A binder to this site on the TNase-like domain-containing protein from uncultured Dokdonia sp. faces a mixed chemical problem: greasy loop side chains lie among carboxylates and backbone groups that are costly to bury without a partner. The structures and binding effects described here were all predicted, not measured.

Target: MLFFMSTNVFALDIELRTYKNRVCYDGDTCYITIPVLPSRLKKMSVRILGIDTPEIRGKCPEEKNLALRARIFANKVFKEAKNIEYKNLRWGKYGGRLLSNVYLDGKLYSNLVIEKGLARPYDGGIKHGWCK

Starting nanobody: QVQLVESGGGLVQAGGSLRLSCAASGFNINRRAIAWYRQAPGKEREWVAAIVSIIDLRRYADSVKGRFTISRDNAKNTVYLQMNSLKPEDTAVYYCNVRTFIRGRKGYNYWGQGTQVTVSA

Predicted starting complex, target first:
């Protein structure tokens, strides 16, 4: 009988990080550490693949309100999760942030935030506005 | 069973070079992060360098930047630390370390036995 250890047994250790009482800046960008790195190098952020969320500093009251709701939702679900898995982790080509799909207790976060009306699917094309 | 075995240490004069090896078994290095640490007598263990293979990230302590290079050979499941322009201050036992996720646990460390590097003036 072959015993195969799952990838999550020996997966890269990544920890959710708190900054200014939040673990996510907005609905699609969250704070992490990679603990194998020393304190001044381990702090990073991860951009959630496949979605676009409203900007905190958006141009209109509607966008700003949605961005706050997305931030609140992201922070709630990330903080409540017992198990967080980072899949397809890679560098973003711009801005120097990591990109990832994120599973919260087995549920894909991008689906959750889209279902709440707080994000749109996004694959790297033209971003559409959140105003009007 | 996870094992890390360091080798390649020895005695070298200041200005010289050594290449340390960290042979890993029980896991695949190409999906993990491996770090080098060192400990001189009477001092705390200090971080030296790390490689996070899946994102091709390499980082170094300020004290070794420009002199040390971390690399990997996935076929041999081995990480290397090339140490150039060695100084007496680099004298230490060098350890490799993997920090990884184990079911139901966060952040579990595995260490090798270490390899001695001695740099004479």
């Amino acid at each position: 009988m072959l015993f195969f250890m799952s990838t999550n047994v020996f997966a890269l250790d990544i920890e959710l990080r708190t900054y200014k009482n939040r673990v996510c800046y907005d609905g699609d960008t969250c704070y992490i550490t990679i603990p194998v790195l020393p304190s001044r190098l381990k702090k990073m952020s991860v951009r959630i693949l496949g979605i676009d969320t409203p900007e905190i500093r958006g141009k209109c009251p509607e966008e700003k309100n949605l961005a706050l709701r997305a931030r609140i939702f992201a922070n709630k679900v990330f903080k409540e999760a017992k198990n967080i898995e980072y899949k397809n982790l890679r560098w973003g080509k711009y801005g120097g942030r990591l990109l990832s799909n994120v599973y919260l207790d087995g549920k894909l976060y991008s689906n959750l935030v889209i279902e709440k009306g707080l994000a749109r699917p996004y694959d790297g094309g033209i971003k559409h506005g959140w105003c009007k | 069973q996870v094992q890390l075995v360091e080798s390649g240490g020895g005695l070298v004069q200041a200005g010289g070079s050594l290449r340390l090896s960290c042979a890993a078994s029980g896991f695949n290095i190409n999906r993990r992060a491996i770090a080098w640490y060192r400990q001189a007598p009477g001092k705390e263990r200090e971080w030296v360098a790390a490689i996070v293979s899946i994102i091709d990230l390499r980082r170094y302590a300020d004290s070794v930047k420009g002199r040390f290079t971390i690399s990997r050979d996935n076929a041999k499941n081995t990480v290397y630390l090339q140490m150039n322009s060695l100084k007496p201050e680099d004298t230490a036992v060098y350890y490799c370390n993997v920090r990884t996720f184990i079911r139901g646990r966060k952040g579990y460390n595995y260490w090798g036995q270490g390899t001695q590097v001695t740099v004479s003036a």

Numbering is sequential along each chain, not by an antibody scheme. Edits were always to the binder, and the residues they contacted belong to the target. Each design was built on the best so far, the parent.

The first edit was F101K in CDR3, where Phe101 lay against target Asn8 and Ala11 and paired with the Ala11 backbone. There was reason to expect stronger binding, and this became the parent. Lysine kept the backbone bond and reached Asp13, perhaps suiting that acidic neighbourhood, while the backbone of binder Gly104 bonded to target Asn83.

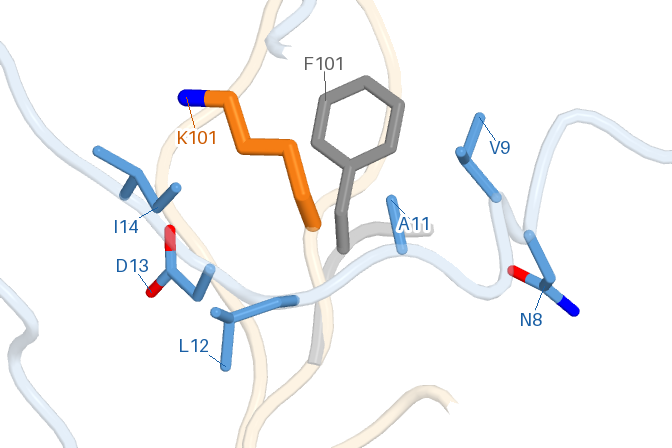
F101K near target Asn8, Ala11 and Asp13, with the old side chain gray, the new one orange and target residues blue. Only one of the repeated predictions is pictured each time, with dashes for its possible hydrogen bonds; some don't hold up in repeat predictions, and the text doesn't count them.

I102L changed a CDR3 isoleucine that grazed target Thr7, Asn8 and Val9. Binding would probably be untouched, so the parent stayed. Leucine settled against Val9, apparently too small a gain to matter.

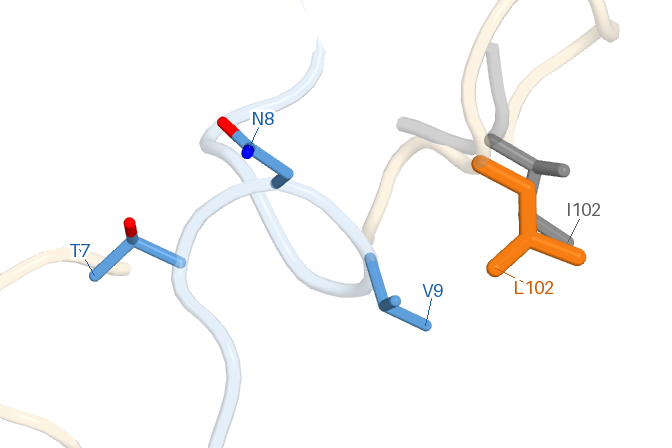
I102L beside target Thr7, Asn8 and Val9.

R32Y+L57I+R59Y+T100W spanned all three CDRs. Arg32 and Thr100 had bonded to the target backbone at Phe10 and Ala11 respectively, Leu57 had touched Trp91, and Arg59 had lain along Leu37 and Leu41. With these edits, the binder was predicted to bind far more loosely, and they were dropped. No reliable pose emerged to explain why.

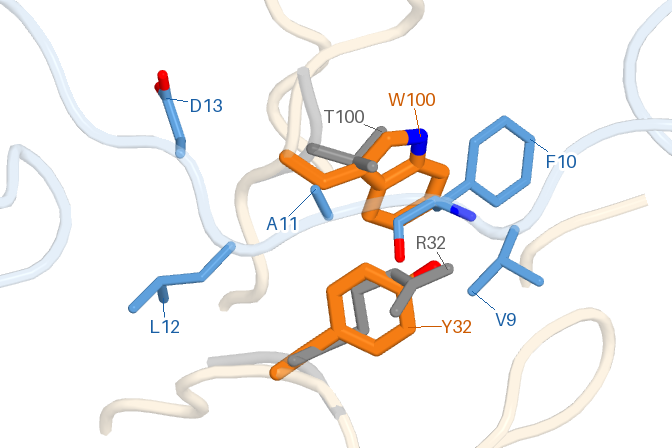
R32Y and T100W with target residues Val9 to Asp13.

In R31K+R32F+A35G+R99F, Arg31 and Ala35 had only brushed the target, whereas Arg32 held the Phe10 backbone and Arg99 formed salt bridges with Asp13 and Glu15. The short version: likely far worse binding, and no new parent. The complex could not be modelled confidently, though phenylalanine cannot replace either arginine's polar bonds.

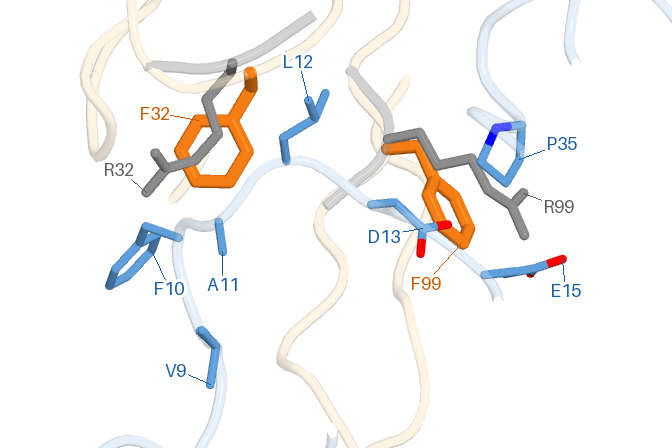
R99F and R32F laid onto the parent's pose, near target Phe10, Asp13 and Glu15.

R32N+T100G+K101F+I102V altered four residues facing the target's Thr7 to Asp13 stretch, three of them hydrogen-bonded to its backbone. Binding was expected to be neither stronger nor weaker, and the parent stood. Asn32 bonded to the Leu12 backbone, Phe101 kept the Ala11 pairing and Val102 met Val9, possibly offsetting the bond lost with Gly100.

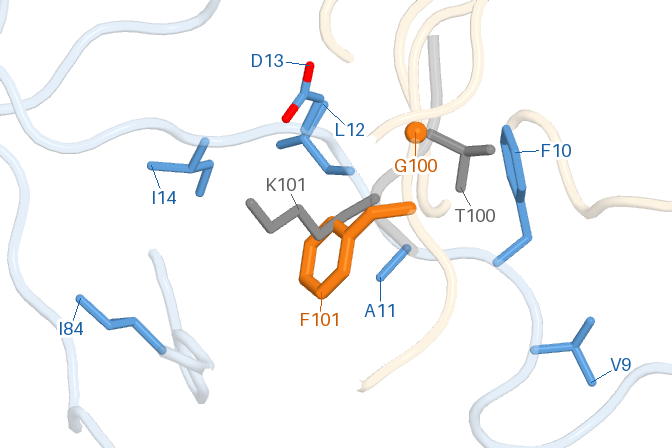
K101F and T100G alongside target Phe10, Ala11, Leu12 and Asp13.

In I34M+R58I+R99Y+R103P, Ile34 and Arg58 had lacked steady partners, Arg99 had bridged target Asp13 and Glu15, and Arg103 had rested on Asn83. Binding would probably be improved, and all four edits were carried forward. The pose shifted: Tyr99 lay against Asp13, Glu15 and Pro35 and hydrogen-bonded to Glu15, while binder Arg32 took over the Asp13 salt bridge. The other new residues made little or no contact, but credit could not be assigned to one edit.

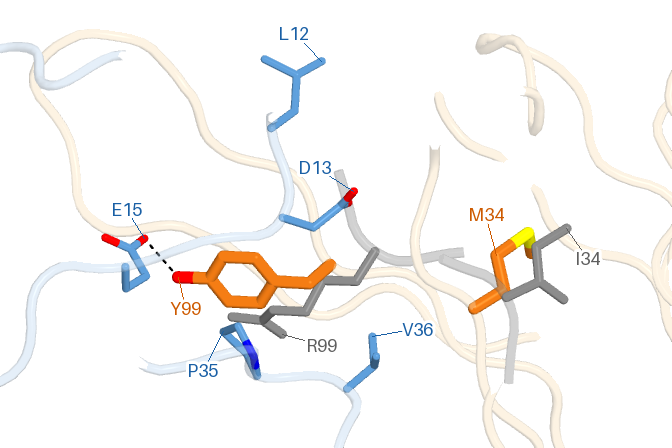
R99Y and I34M near target Asp13, Glu15, Pro35 and Val36.

Y99V replaced that tyrosine, the partner of target Asp13, Glu15 and Pro35. The variant bound far more loosely in the model and was discarded. Valine touched Pro35 and Val36 but not the acids, presumably for want of length and a hydroxyl.

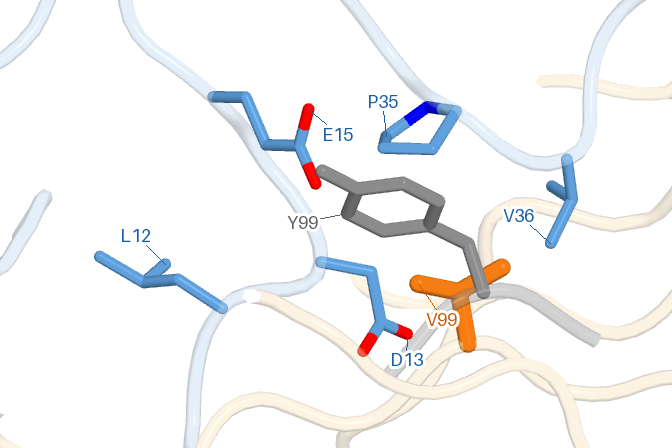
Y99V with target Asp13, Glu15, Pro35 and Val36.

I54V+I55A+K101R+G107R involved two patches. In CDR2, Ile54 had touched target Ala11, and Ile55 had nestled among Leu89, Trp91 and Leu98; in CDR3, Lys101 and the Gly107 backbone had held Glu15. In short, binding was likely far worse, and the parent remained. In a shifted pose, Val54 and Ala55 hardly reached the target, and Arg107 replaced the Glu15 salt bridge lost at position 101. Reduced hydrophobic burial was a plausible cause.

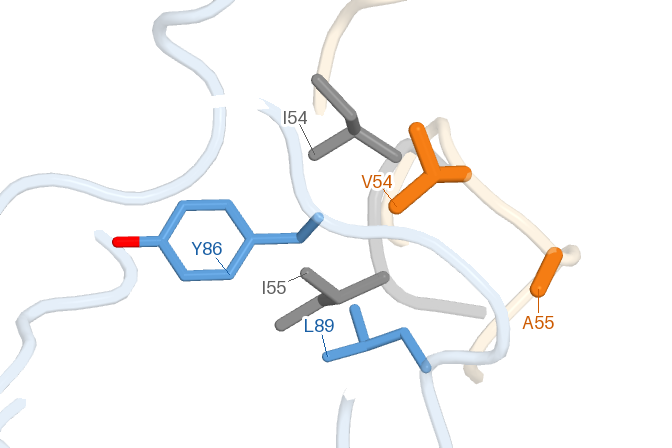
I55A and I54V near target Tyr86 and Leu89, with the parent laid onto the new pose.

N97L+Y99N+T100Y+G104S lay within CDR3. Asn97 and Thr100 had skimmed target Val36 and Leu12, Tyr99 had bonded to Glu15, and Gly104 had paired with the Lys82 backbone. There was reason to expect weaker binding, so it was set aside. Leu97 met Val36 and Tyr100 covered Val9 to Ala11, which seemingly did not repay the lost bonds to Glu15 and Lys82.

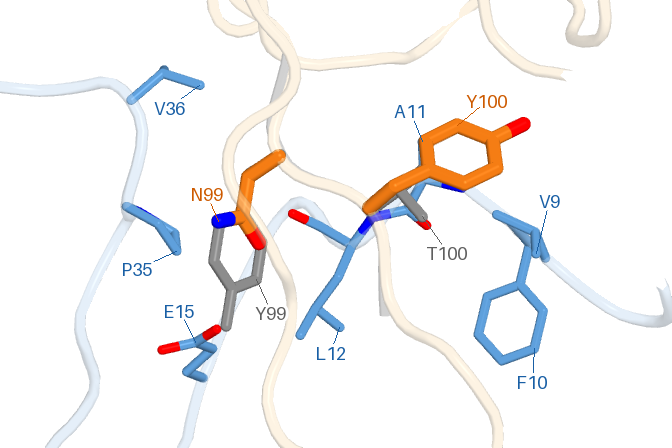
Y99N and T100Y near target Phe10, Glu15 and Pro35, with the parent laid onto the new pose.

In I54V+I55S+L57F+G107F, Ile54 had contacted target Ala11, Ile55 and Leu57 had shared Trp91, and Gly107 had bonded to Glu15. Binding would probably be severely compromised, and the parent was kept. With no trustworthy pose the cause stayed uncertain, although serine seemed a poor match for a greasy patch.

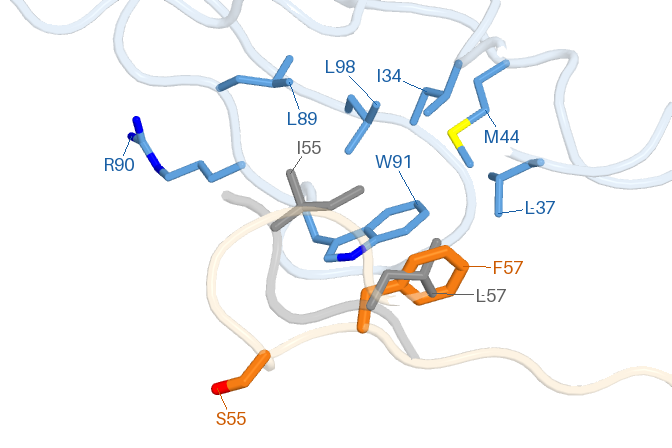
L57F and I55S laid onto the parent's pose, near target Leu37, Leu89, Trp91 and Leu98.

Y99I exchanged the ring lying on target Asp13, Glu15 and Pro35 for a branched aliphatic chain. The resulting binder was computed to bind far more loosely and was not retained. The pose moved and isoleucine reached only Pro35 and Val36, suggesting that hydrophobicity alone could not substitute for tyrosine.

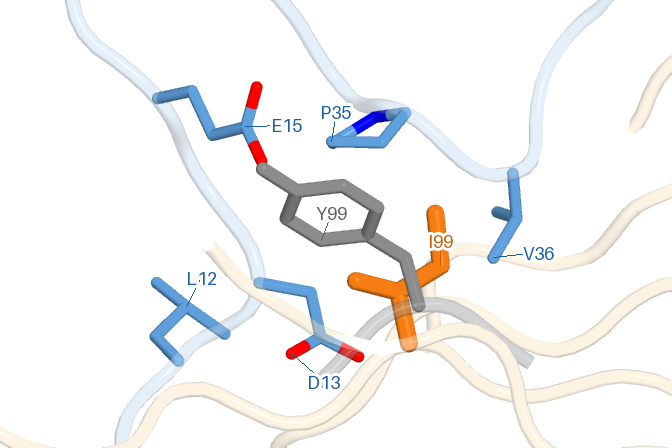
Y99I with target Asp13, Glu15, Pro35 and Val36.

L57M changed a CDR2 leucine that leaned on target Trp91. The short version: likely better binding, and a new parent. Methionine kept Trp91 and added Leu37 and Met44, probably because its longer, flexible chain could follow the hydrophobic surface further.

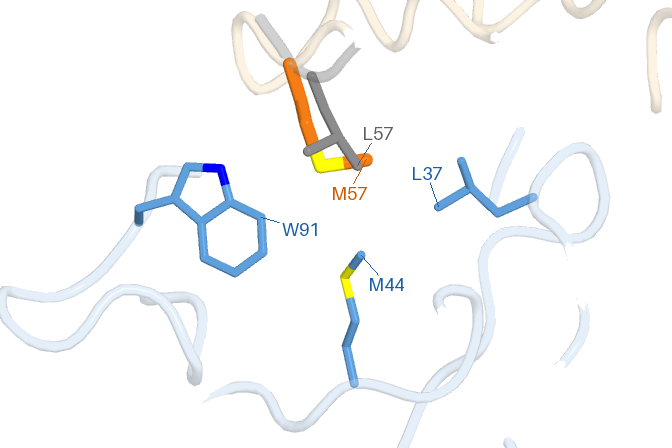
L57M among target Leu37, Met44 and Trp91.

R31N replaced a CDR1 arginine in glancing contact with target Thr7, Val9 and Asp13. Weaker binding was to be expected, so arginine stayed. Asparagine only grazed Asp13, and binder Lys101 lost its packing against target Leu12. Losing positive charge near an acid may have mattered, but such light contacts explained little.

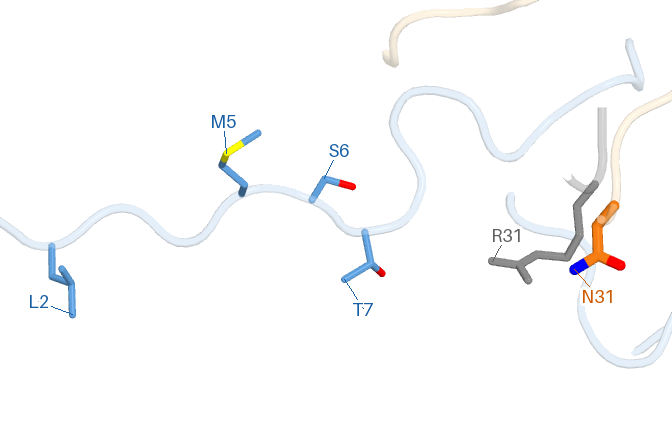
R31N near target Leu2, Met5, Ser6 and Thr7.

N30D put a charge on the neighbouring position, where Asn30 had no lasting target contact. Binding would probably be unaffected, and the edit was not kept. Aspartate found no partner either, consistent with a position outside the interface.

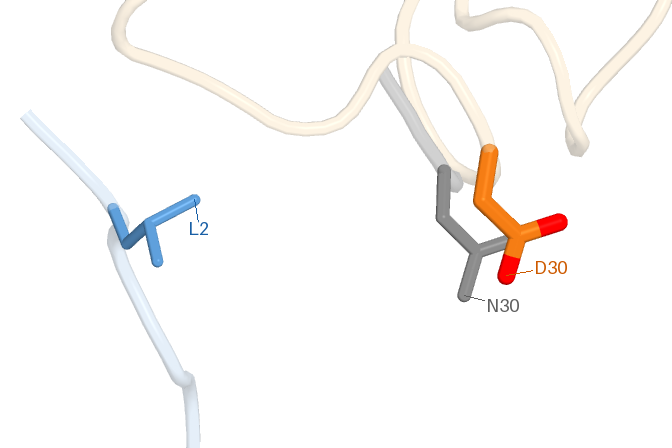
N30D with target Leu2.

In A33D+Y99A+K101I+K106L, Ala33 had sat against target Asp13, Tyr99 and Lys101 had bonded to Glu15, and Lys106 had brushed it. This variant was predicted to bind far more loosely and was dropped. The pose shifted, both Glu15 bonds vanished and Asp33 sat close to Asp13, so repulsion probably compounded the losses.

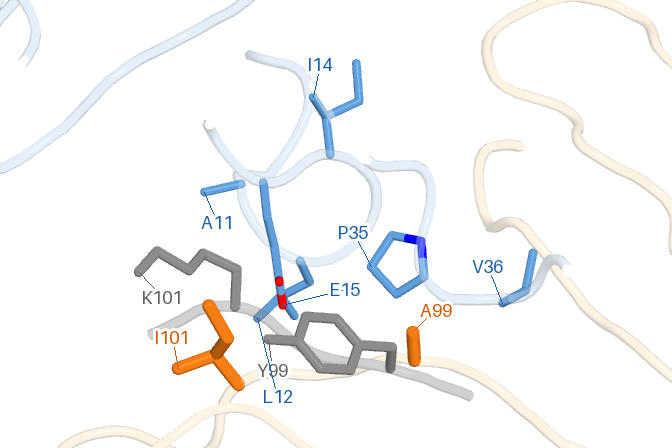
K101I and Y99A near target Leu12, Glu15 and Pro35.

Y99V was then made in the Met57 parent, where Tyr99 contacted target Glu15 and Pro35. Put briefly, binding was likely far worse, leaving the parent unchanged. In a shifted pose valine gained a backbone bond to Leu12 and touched Leu12, Pro35 and Val36, apparently no compensation for releasing Glu15.

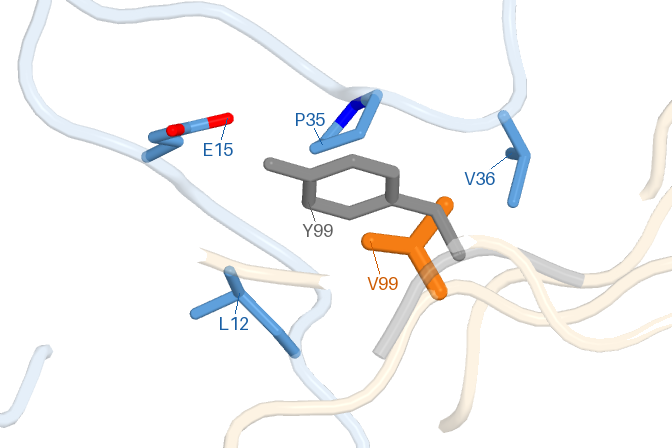
Y99V with target Leu12, Glu15, Pro35 and Val36.

In A35S+I54V+I55R+G107S, Ala35 had touched target Val36, Ile54 had met Leu89, Ile55 had sat among Met44, Leu89, Trp91 and Leu98, and Gly107 had bonded to Glu15. There was reason to expect far weaker binding, and the parent held. The pose changed and both serines made hydrogen bonds, but Val54 and Arg55 had no stable contacts. A charged side chain probably suited that hydrophobic patch poorly, though it was not tested alone.

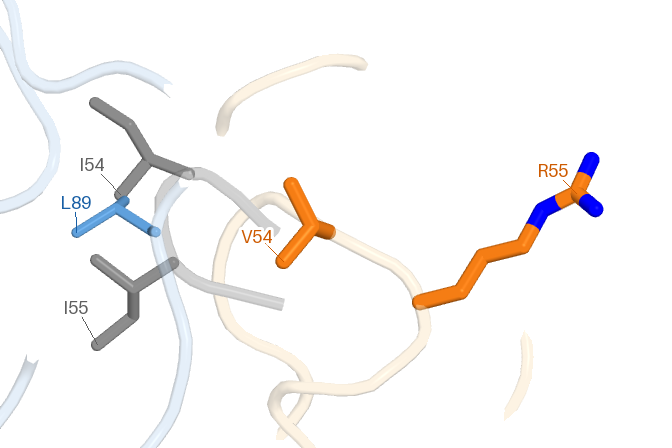
I55R and I54V near target Leu89, with the parent laid onto the new pose.

The best design carried I34M+L57M+R58I+R99Y+F101K+R103P and was predicted, with a confidently modelled interface, to bind far better than the start.

Its sequence: QVQLVESGGGLVQAGGSLRLSCAASGFNINRRAMAWYRQAPGKEREWVAAIVSIIDMIRYADSVKGRFTISRDNAKNTVYLQMNSLKPEDTAVYYCNVYTKIPGRKGYNYWGQGTQVTVSA

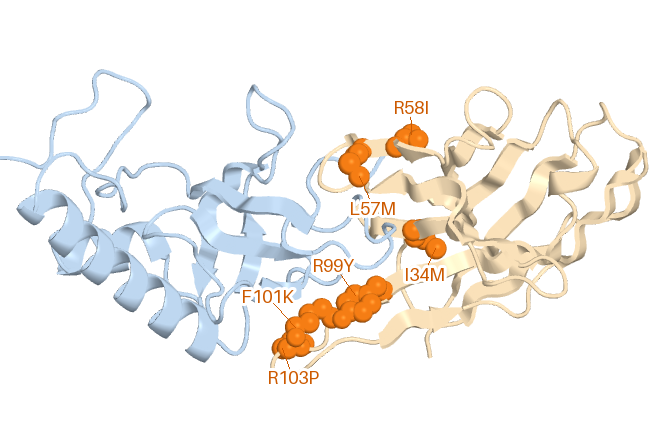
The final complex, with the target pale blue, the binder pale orange and side chains that differ from the start as orange spheres.

The predictions favored a binder that served two patches. At target Asp13 and Glu15 they favored cationic and hydrogen-bonding partners: binder Arg32, Lys101 and especially Tyr99, supported by backbone bonds from Ala33 and Gly107, with Arg31 kept nearby. Across target Leu37, Met44, Leu89, Trp91 and Leu98 they favored substantial hydrophobic side chains: binder Ile54, Ile55 and a flexible Met57. They disfavored aliphatic replacements for Tyr99 and, on the less direct evidence of combined edits, small or charged residues at binder position 55 and an acid facing target Asp13.